A tryptophan stands out on the mostly helical site that this nanobody is modelled against, its broad ring surrounded by leucines, a methionine and a few acidic side chains. The target is a DUF721 domain-containing protein from an Acidobacteriota bacterium, or possibly one domain of it.

Target sequence: MKSVGSVLSQFLDRIASDEEIALIFLSELWPQIVGKDLASKSRPLALRDKRLLLTVPSEIWAKELTQLREMLVHAVNKHWDLSLIEKIDFEVRT

Starting nanobody: QVQLQESGGGLVQAGGSLRLSCAASERTLSLYMVGWFRQGPGKEREFAAAISSSGGSTYYADSVKGRFTISRDNDKNTVYLQMNSLKPDDTAVYYCAAVNTSFEDLWKRPLFYAYWGQGTQVTVSS

The predicted pose of the binder on its target:
Amino acid sequence: MKSVGSVLSQFLDRIASDEEIALIFLSELWPQIVGKDLASKSRPLALRDKRLLLTVPSEIWAKELTQLREMLVHAVNKHWDLSLIEKIDFEVRT
Amino acid sequence: QVQLQESGGGLVQAGGSLRLSCAASERTLSLYMVGWFRQGPGKEREFAAAISSSGGSTYYADSVKGRFTISRDNDKNTVYLQMNSLKPDDTAVYYCAAVNTSFEDLWKRPLFYAYWGQGTQVTVSS
């Protein structure tokens, strides 16, 4: 029987190695990562090659969040204690 | 939904003091970073002060540092802005705003605040 620590480690390894699974968890936990109000205006759309694509409601939102990109990358990776993403891009969706 | 109501505005002579209050009626403010913004006659809305949800961090615009103090009383669901040494340039409508965020770095950016009060007028005469 695997220990609880071994199961958690295998789970985190799966998130680190499978971007489809990582995107699911990023999307599910987005409010906990960025807060409910920012999560109501942004949503993980895609994750490929450690680039996270977020939807935002307008070009002004995209511009403002671009200035905060390093903060967002840090928050995402710190939440998991993994290097899940390196960059964030934005797509405007109304 | 959070509904915010400012109070405490009024007319005061230069050098005087006022204390503004921002109270929430439907949700506890303890979950929210709260900011005060102001808009003077013919000017754009600008940041004045903000306080983290825990109350552990406070932020001030350079124009008000040392004169304004933001505080919160989560038991009373209220945030206060103590304004001392008021100047005519402080004349504005003052708005409180709130956001549930993990990022205190958003404190000066009005775009990221989700809920806004109606505003209270502060007029500083010379």
């Amino acid at each position: 029987m695997k220990s609880v620590g071994s199961v958690l480690s295998q789970f985190l390894d799966r998130i680190a190695s499978d971007e489809e699974i990582a995107l699911i968890f990023l999307s599910e936990l987005w409010p906990q990562i960025v807060g409910k109000d920012l999560a109501s205006k942004s949503r993980p759309l895609a994750l490929r090659d450690k680039r996270l694509l977020l939807t935002v409601p307008s070009e002004i939102w995209a511009k403002e969040l671009t200035q905060l990109r390093e903060m967002l990358v840090h928050a995402v990776n710190k939440h998991w204690d993994l290097s899940l993403i390196e960059k964030i891009d934005f797509e405007v969706r109304t | 939904q959070v509904q915010l109501q400012e109070s405490g505005g009024g007319l005061v002579q230069a050098g005087g003091s006022l204390r503004l209050s921002c109270a929430a009626s439907e949700r506890t403010l303890s979950l929210y970073m709260v900011g005060w913004f102001r808009q003077g006659p013919g000017k754009e809305r600008e940041f004045a002060a903000a306080i983290s949800s825990s109350g552990g961090s406070t932020y001030y615009a350079d124009s008000v540092k040392g004169r304004f103090t933001i505080s919160r009383d989560n038991d009373k669901n209220t945030v206060y802005l103590q304004m001392n040494s008021l100047k005519p340039d402080d004349t504005a409508v003052y708005y409180c705003a709130a956001v549930n965020t993990s990022f205190e770095d958003l404190w000066k950016r009005p775009l990221f605040y989700a809920y806004w009060g109606q505003g209270t007028q502060v007029t500083v005469s010379s």

The structures here are computed, and every change in binding comes from a model's assessment of the interface, not from an experiment. Residues are numbered sequentially along each chain, without an antibody numbering scheme. All substitutions are in the nanobody, which meets the target through its CDR3 loop, and each variant is compared with its parent, the best design up to that point.

What does R109H do to the starting design? It brings a large predicted loss. The binder's Arg109 forms a salt bridge with the target's Glu64, hydrogen bonds to Gln67 and lies against Leu68. Histidine is shorter and mostly uncharged, so it probably cannot do all of this at once. The model fails to place the variant with confidence, leaving its contacts unknown.

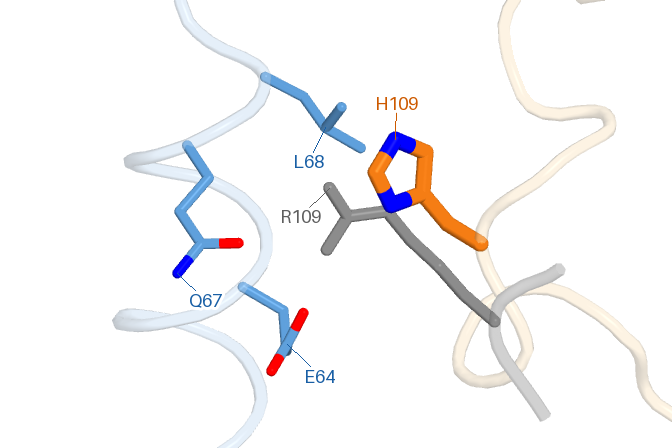
R109H, with the old side chain in gray, the new one in orange and the target's Glu64, Gln67 and Leu68 in blue. These views use one predicted model apiece and draw its polar contacts as dashes; the text goes by what most predictions agree on, which may be fewer bonds.

How does the pair S102V/L111K fare? Predicted affinity decreases. In the parent, Ser102 hydrogen bonds to the target's backbone at Ile33 and Val34, while Leu111 rests on the target's Ile60, Trp61 and Glu64. Valine gives up a hydroxyl, and lysine brings a charge to a largely nonpolar patch. Either could be responsible, and the variant has no reliable structure to inspect.

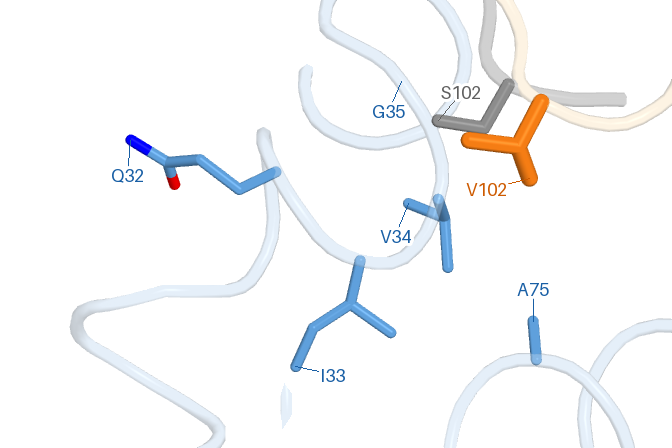
S102V beside the target's Gln32, Ile33, Val34, Gly35 and Ala75.

What about F112L? The modelled interaction gets much weaker. The binder's Phe112 nestles among the target's Leu38, Trp61, Glu64, Leu65 and Leu68. Leucine is also hydrophobic, but it is smaller and lacks a flat aromatic face, so it likely fills this space poorly. No dependable binding geometry emerges.

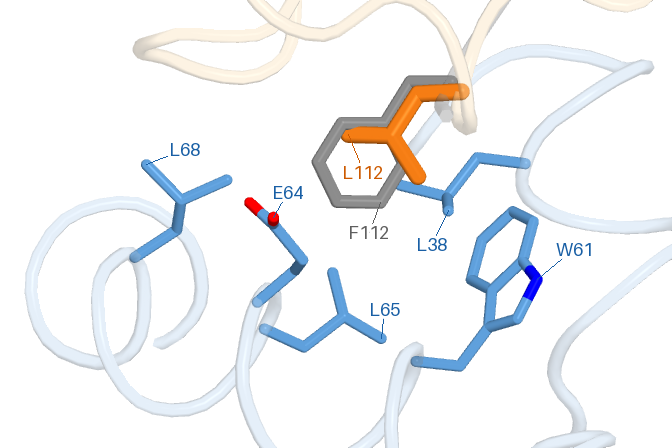
F112L laid onto the parent's pose, among the target's Leu38, Trp61, Glu64, Leu65 and Leu68.

What happens with A114D? It is predicted to be strongly deleterious. The small methyl group of the binder's Ala114 sits against the target's Asp37. An aspartate here would put two negative charges side by side, a plausible explanation, although the variant's placement is too uncertain to confirm it.

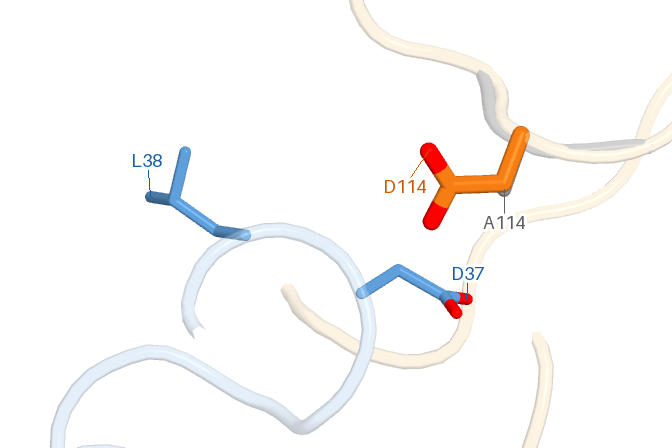
A114D laid onto the parent's pose, near the target's Asp37 and Leu38.

What is the effect of K108N? The result is a large predicted gain, and this variant becomes the parent. Neither lysine nor asparagine at this CDR3 position makes lasting contact with the target, and the binder's Phe112 even loses touch with the target's Leu38 and Leu68. The contacts do not explain the gain. An effect on the loop's preferred shape is possible, but that is conjecture.

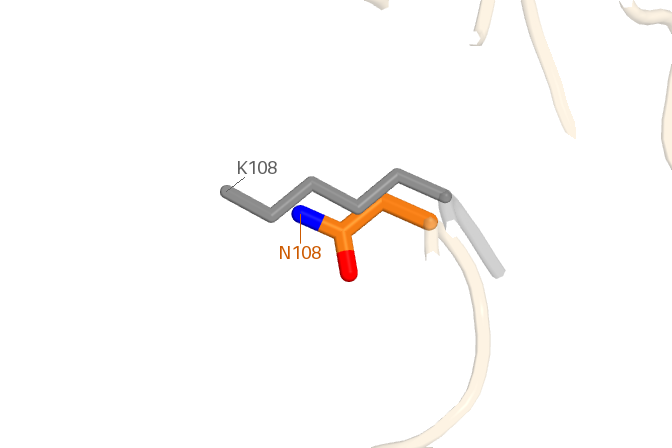
K108N, with no target residue close enough to be drawn.

With Asn108 in place, what does S102N/F103I do? Predicted affinity increases, and both substitutions are carried forward. The binder's Asn102 does what serine does in the parent, hydrogen bonding to the target's backbone at Gln32 and Val34 and leaning on Val34. Position 103 changes partners: phenylalanine touches the target's Leu68, Met71, Leu72 and Ala75, whereas isoleucine touches Val34, Leu38 and Leu72. The binder's Phe112 also regains Leu38 and Leu68. The smaller, branched side chain may let the loop settle more snugly, but neither substitution is tested alone, so the credit belongs to the pair.

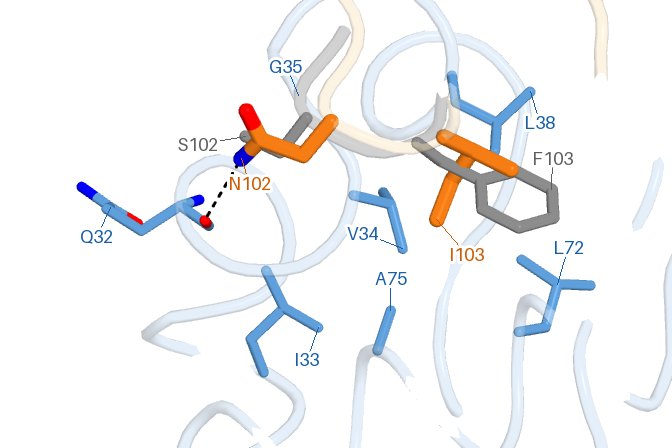
S102N/F103I, with target residues including Gln32, Val34, Leu38 and Leu72.

How does Y32D, over in CDR1, compare? It gives a predicted loss. The binder's Tyr32 only grazes the target's Asp37, and the aspartate replacing it holds no contact. Elsewhere, the binder's Tyr115 picks up a hydrogen bond and close contact with Asp37, while Phe112 loses the target's Leu38. As at position 114, a negative charge near Asp37 may be unwelcome, though losing the tyrosine ring could matter too.

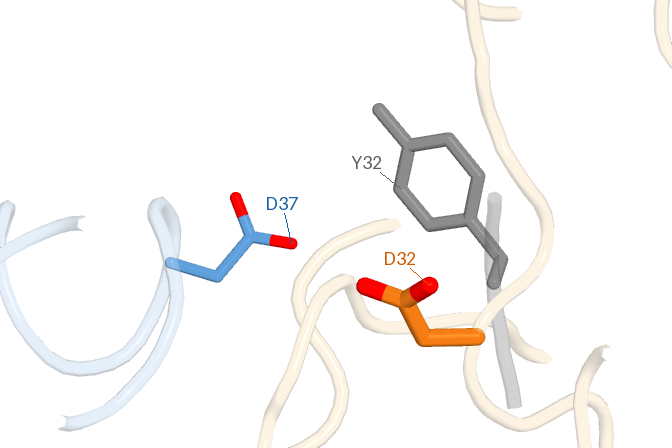
Y32D near the target's Asp37.

What comes of R109M/F112V? The modelled interaction weakens sharply. Methionine cannot reproduce the salt bridge from the binder's Arg109 to the target's Glu64, and valine is far smaller than the ring it replaces beside the target's Trp61. The model finds no convincing arrangement for the complex. The two effects cannot be separated, though each position has already shown a predicted loss when changed alone.

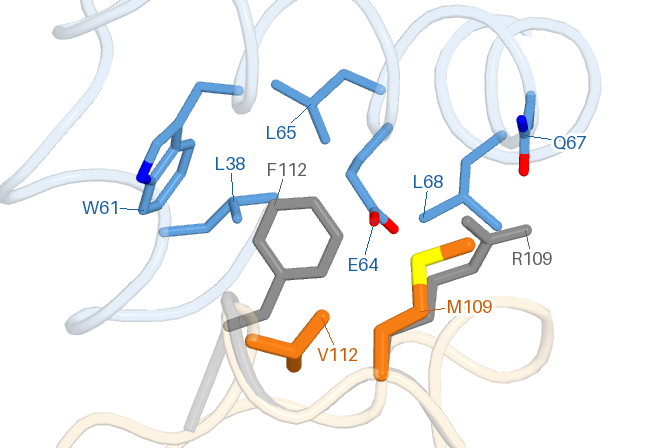
R109M/F112V laid onto the parent's pose, with the target's Leu38, Trp61, Glu64, Leu65, Gln67 and Leu68.

Where does T101I leave the design? It is predicted to be deleterious. The binder's Thr101 hydrogen bonds to the backbone of the target's Val34. Isoleucine has no hydroxyl, loses that bond and leans on the target's Leu38 instead. The binder's Asn102 and Leu106 gain contacts with the target's Gly35 and Leu68 respectively, but Phe112 loses Leu38. The added packing apparently does not make up for the missing hydrogen bond.

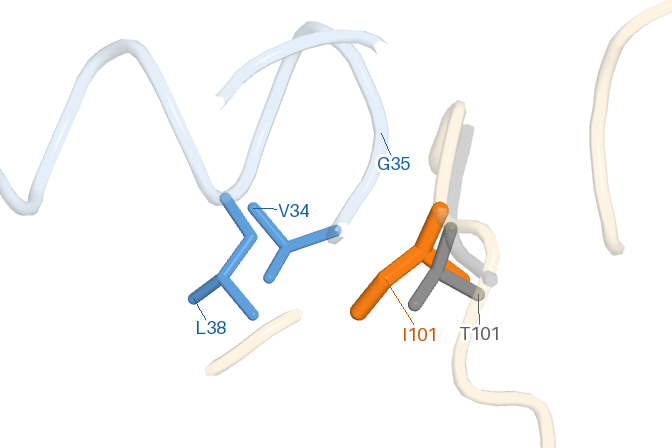
T101I beside the target's Val34, Gly35 and Leu38.

And I103F/F112L? Predicted affinity falls steeply. This variant returns phenylalanine to position 103, where isoleucine meets the target's Val34, Leu38 and Leu72, and removes it from position 112, next to the target's Trp61. Its binding mode is unresolved. F112L alone gave a large predicted loss earlier, making it the likelier cause, and a ring at 103 does not seem to compensate.

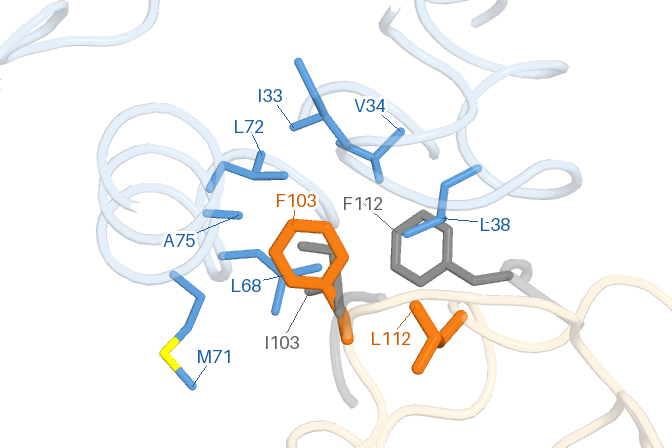
I103F/F112L, with target residues including Val34, Leu38, Leu68, Met71 and Leu72.

What does D105A/L106H bring? The answer is a large predicted loss. Alanine at 105 still touches the target's Met71, as aspartate does. At 106, leucine's contact with the target's Leu38 gives way to a histidine contact with Leu68. The binder's Asn102 adds a hydrogen bond to the backbone of the target's Ile33, but Arg109 and Leu111 lose the target's Leu68 and Ile60 respectively. A polar ring among leucines may unsettle the loop, though removing the aspartate could also contribute.

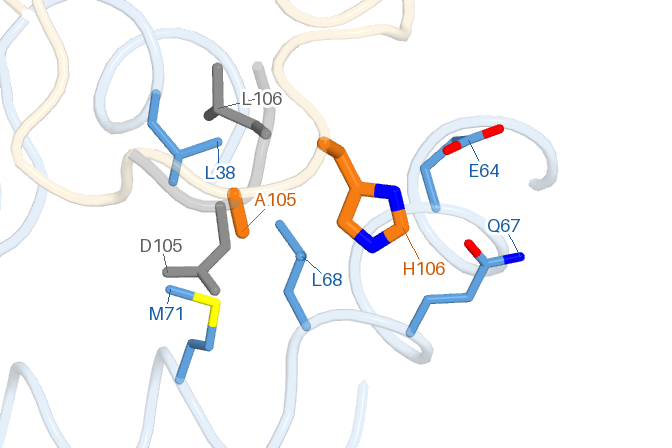
D105A/L106H, with the target's Leu38, Glu64, Gln67, Leu68 and Met71.

How does the design respond to Y115R? The substitution is predicted to be neutral, and the parent stays. The binder's Tyr115 merely brushes the target's Asp37. Arginine could in principle pair with that carboxylate, but it forms no persistent contact. An opposite charge nearby does not guarantee a salt bridge.

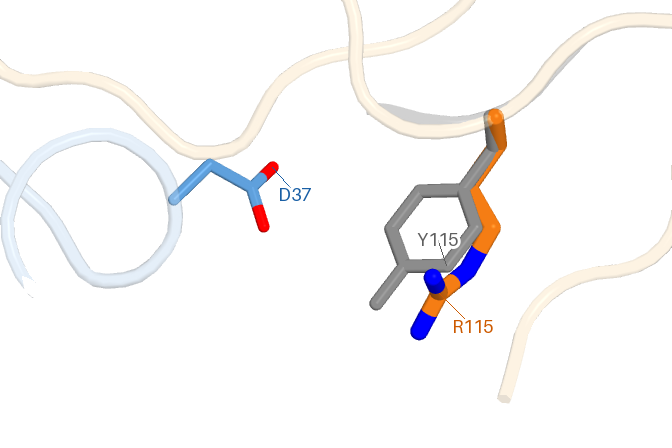
Y115R near the target's Asp37.

What does R109H do in the current parent? Predicted affinity decreases, less severely than in the starting design. This time the contacts can be read: histidine hydrogen bonds to the target's Glu64 and touches Gln67, but the salt bridge, the hydrogen bond to Gln67 and the contact with Leu68 are gone. That supports the idea that arginine's charge and reach are useful here.

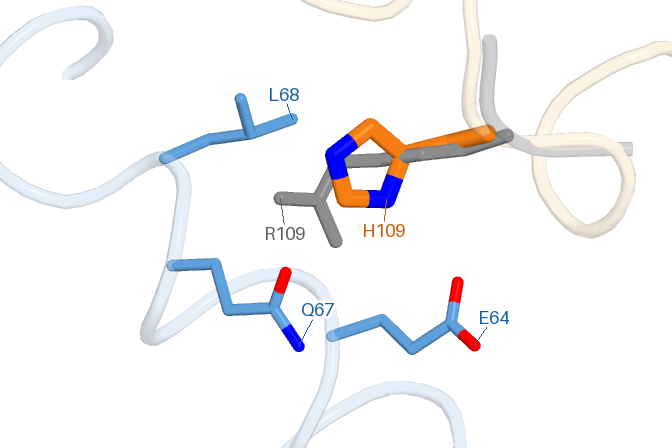
R109H with the target's Glu64, Gln67 and Leu68.

How does N102V/L106W turn out? It is predicted to be highly deleterious. The binder's Val102 keeps the main-chain hydrogen bond to the target's Val34 and touches Ile33, but drops the bond to Gln32. Trp106 reaches beyond the target's Leu38 to Leu65, Leu68 and Leu72, and the binder's Ile103 gains the target's Ala75, while Phe112 loses Leu38. More hydrophobic contact does not ensure a better prediction. The lost hydrogen bond, crowding by tryptophan, or both may be at fault.

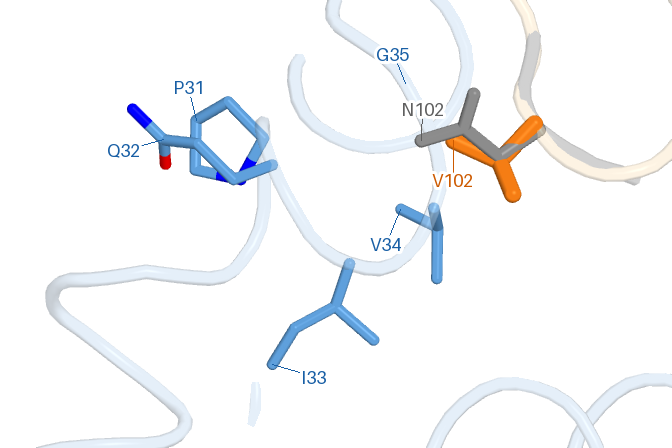
N102V beside the target's Pro31, Gln32, Ile33, Val34 and Gly35.

What about Y115F? Predicted affinity is essentially unchanged, and tyrosine is kept. Phenylalanine skims the target's Asp37 just as tyrosine does, so the hydroxyl appears to add little. Together with Y115R, this suggests a tolerant position at the rim of the interface.

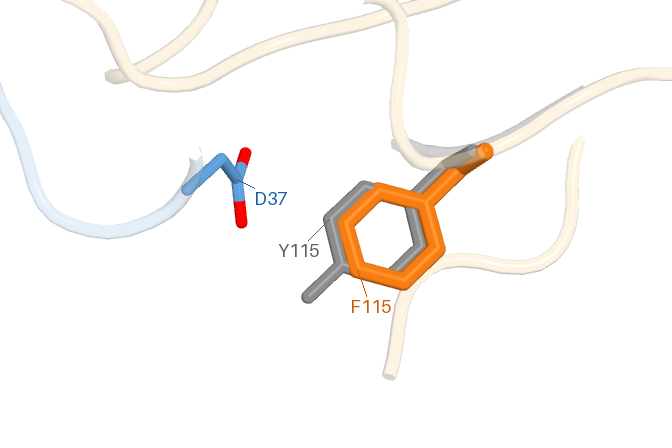
Y115F near the target's Asp37.

What follows from N102P/F112Y? The modelled interaction becomes far weaker. Proline has neither asparagine's side-chain amide nor a backbone NH, which limits hydrogen bonding to the target's Gln32 and Val34, and it constrains the loop. Tyrosine adds a hydroxyl to a ring surrounded by the target's Trp61 and leucines. Either could be costly, and the predicted complex is too uncertain to tell which.

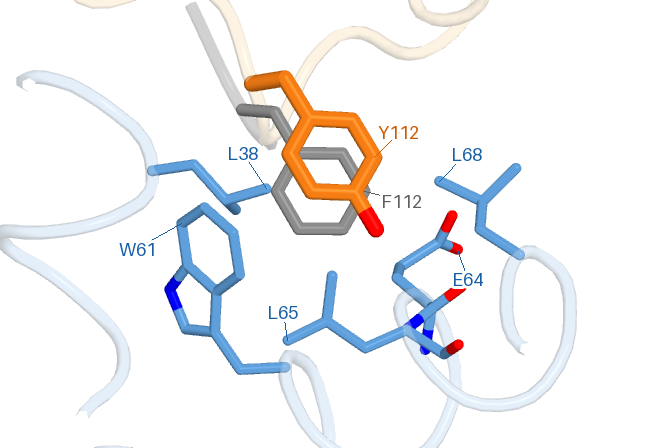
F112Y among the target's Leu38, Trp61, Glu64, Leu65 and Leu68.

The best design overall carries S102N/F103I/K108N. It shows a large predicted gain over the starting nanobody, and its interface is modelled with confidence.

Final nanobody: QVQLQESGGGLVQAGGSLRLSCAASERTLSLYMVGWFRQGPGKEREFAAAISSSGGSTYYADSVKGRFTISRDNDKNTVYLQMNSLKPDDTAVYYCAAVNTNIEDLWNRPLFYAYWGQGTQVTVSS

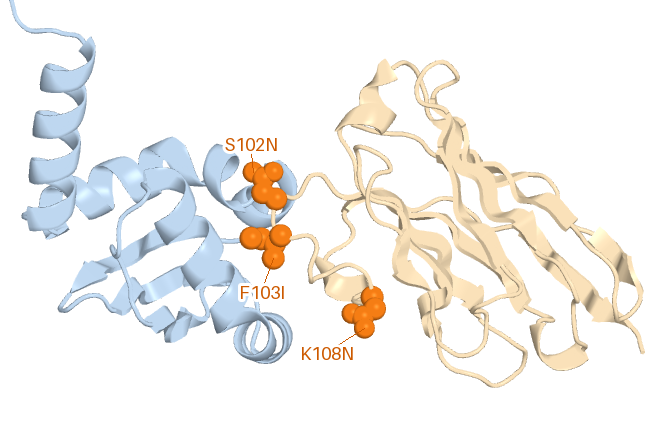
The final complex, with the target in pale blue, the binder in pale orange and the side chains that differ from the start as orange spheres.

For this target, the predictions favor a CDR3 that combines closely fitted hydrophobic side chains with well-placed polar ones. Phenylalanine at binder position 112 suits the surface around the target's Trp61, and every variant that replaces it shows a large predicted loss. Arginine at 109 is preferred for the target's Glu64 and Gln67. Ile103, Leu106 and Leu111 cover the neighboring nonpolar surface, although changes to them are only tested in pairs.

The target's exposed backbone from Gln32 to Asp37 calls for hydrogen bonding partners, which the binder supplies through Asn100, Thr101 and Asn102. The predictions also favor asparagine over lysine at 108, for reasons the contacts do not reveal, and leave some freedom at 115. They argue against aspartate at binder positions 32 and 114, near the target's Asp37, and against trading the loop's hydrogen bonds for extra hydrophobic bulk.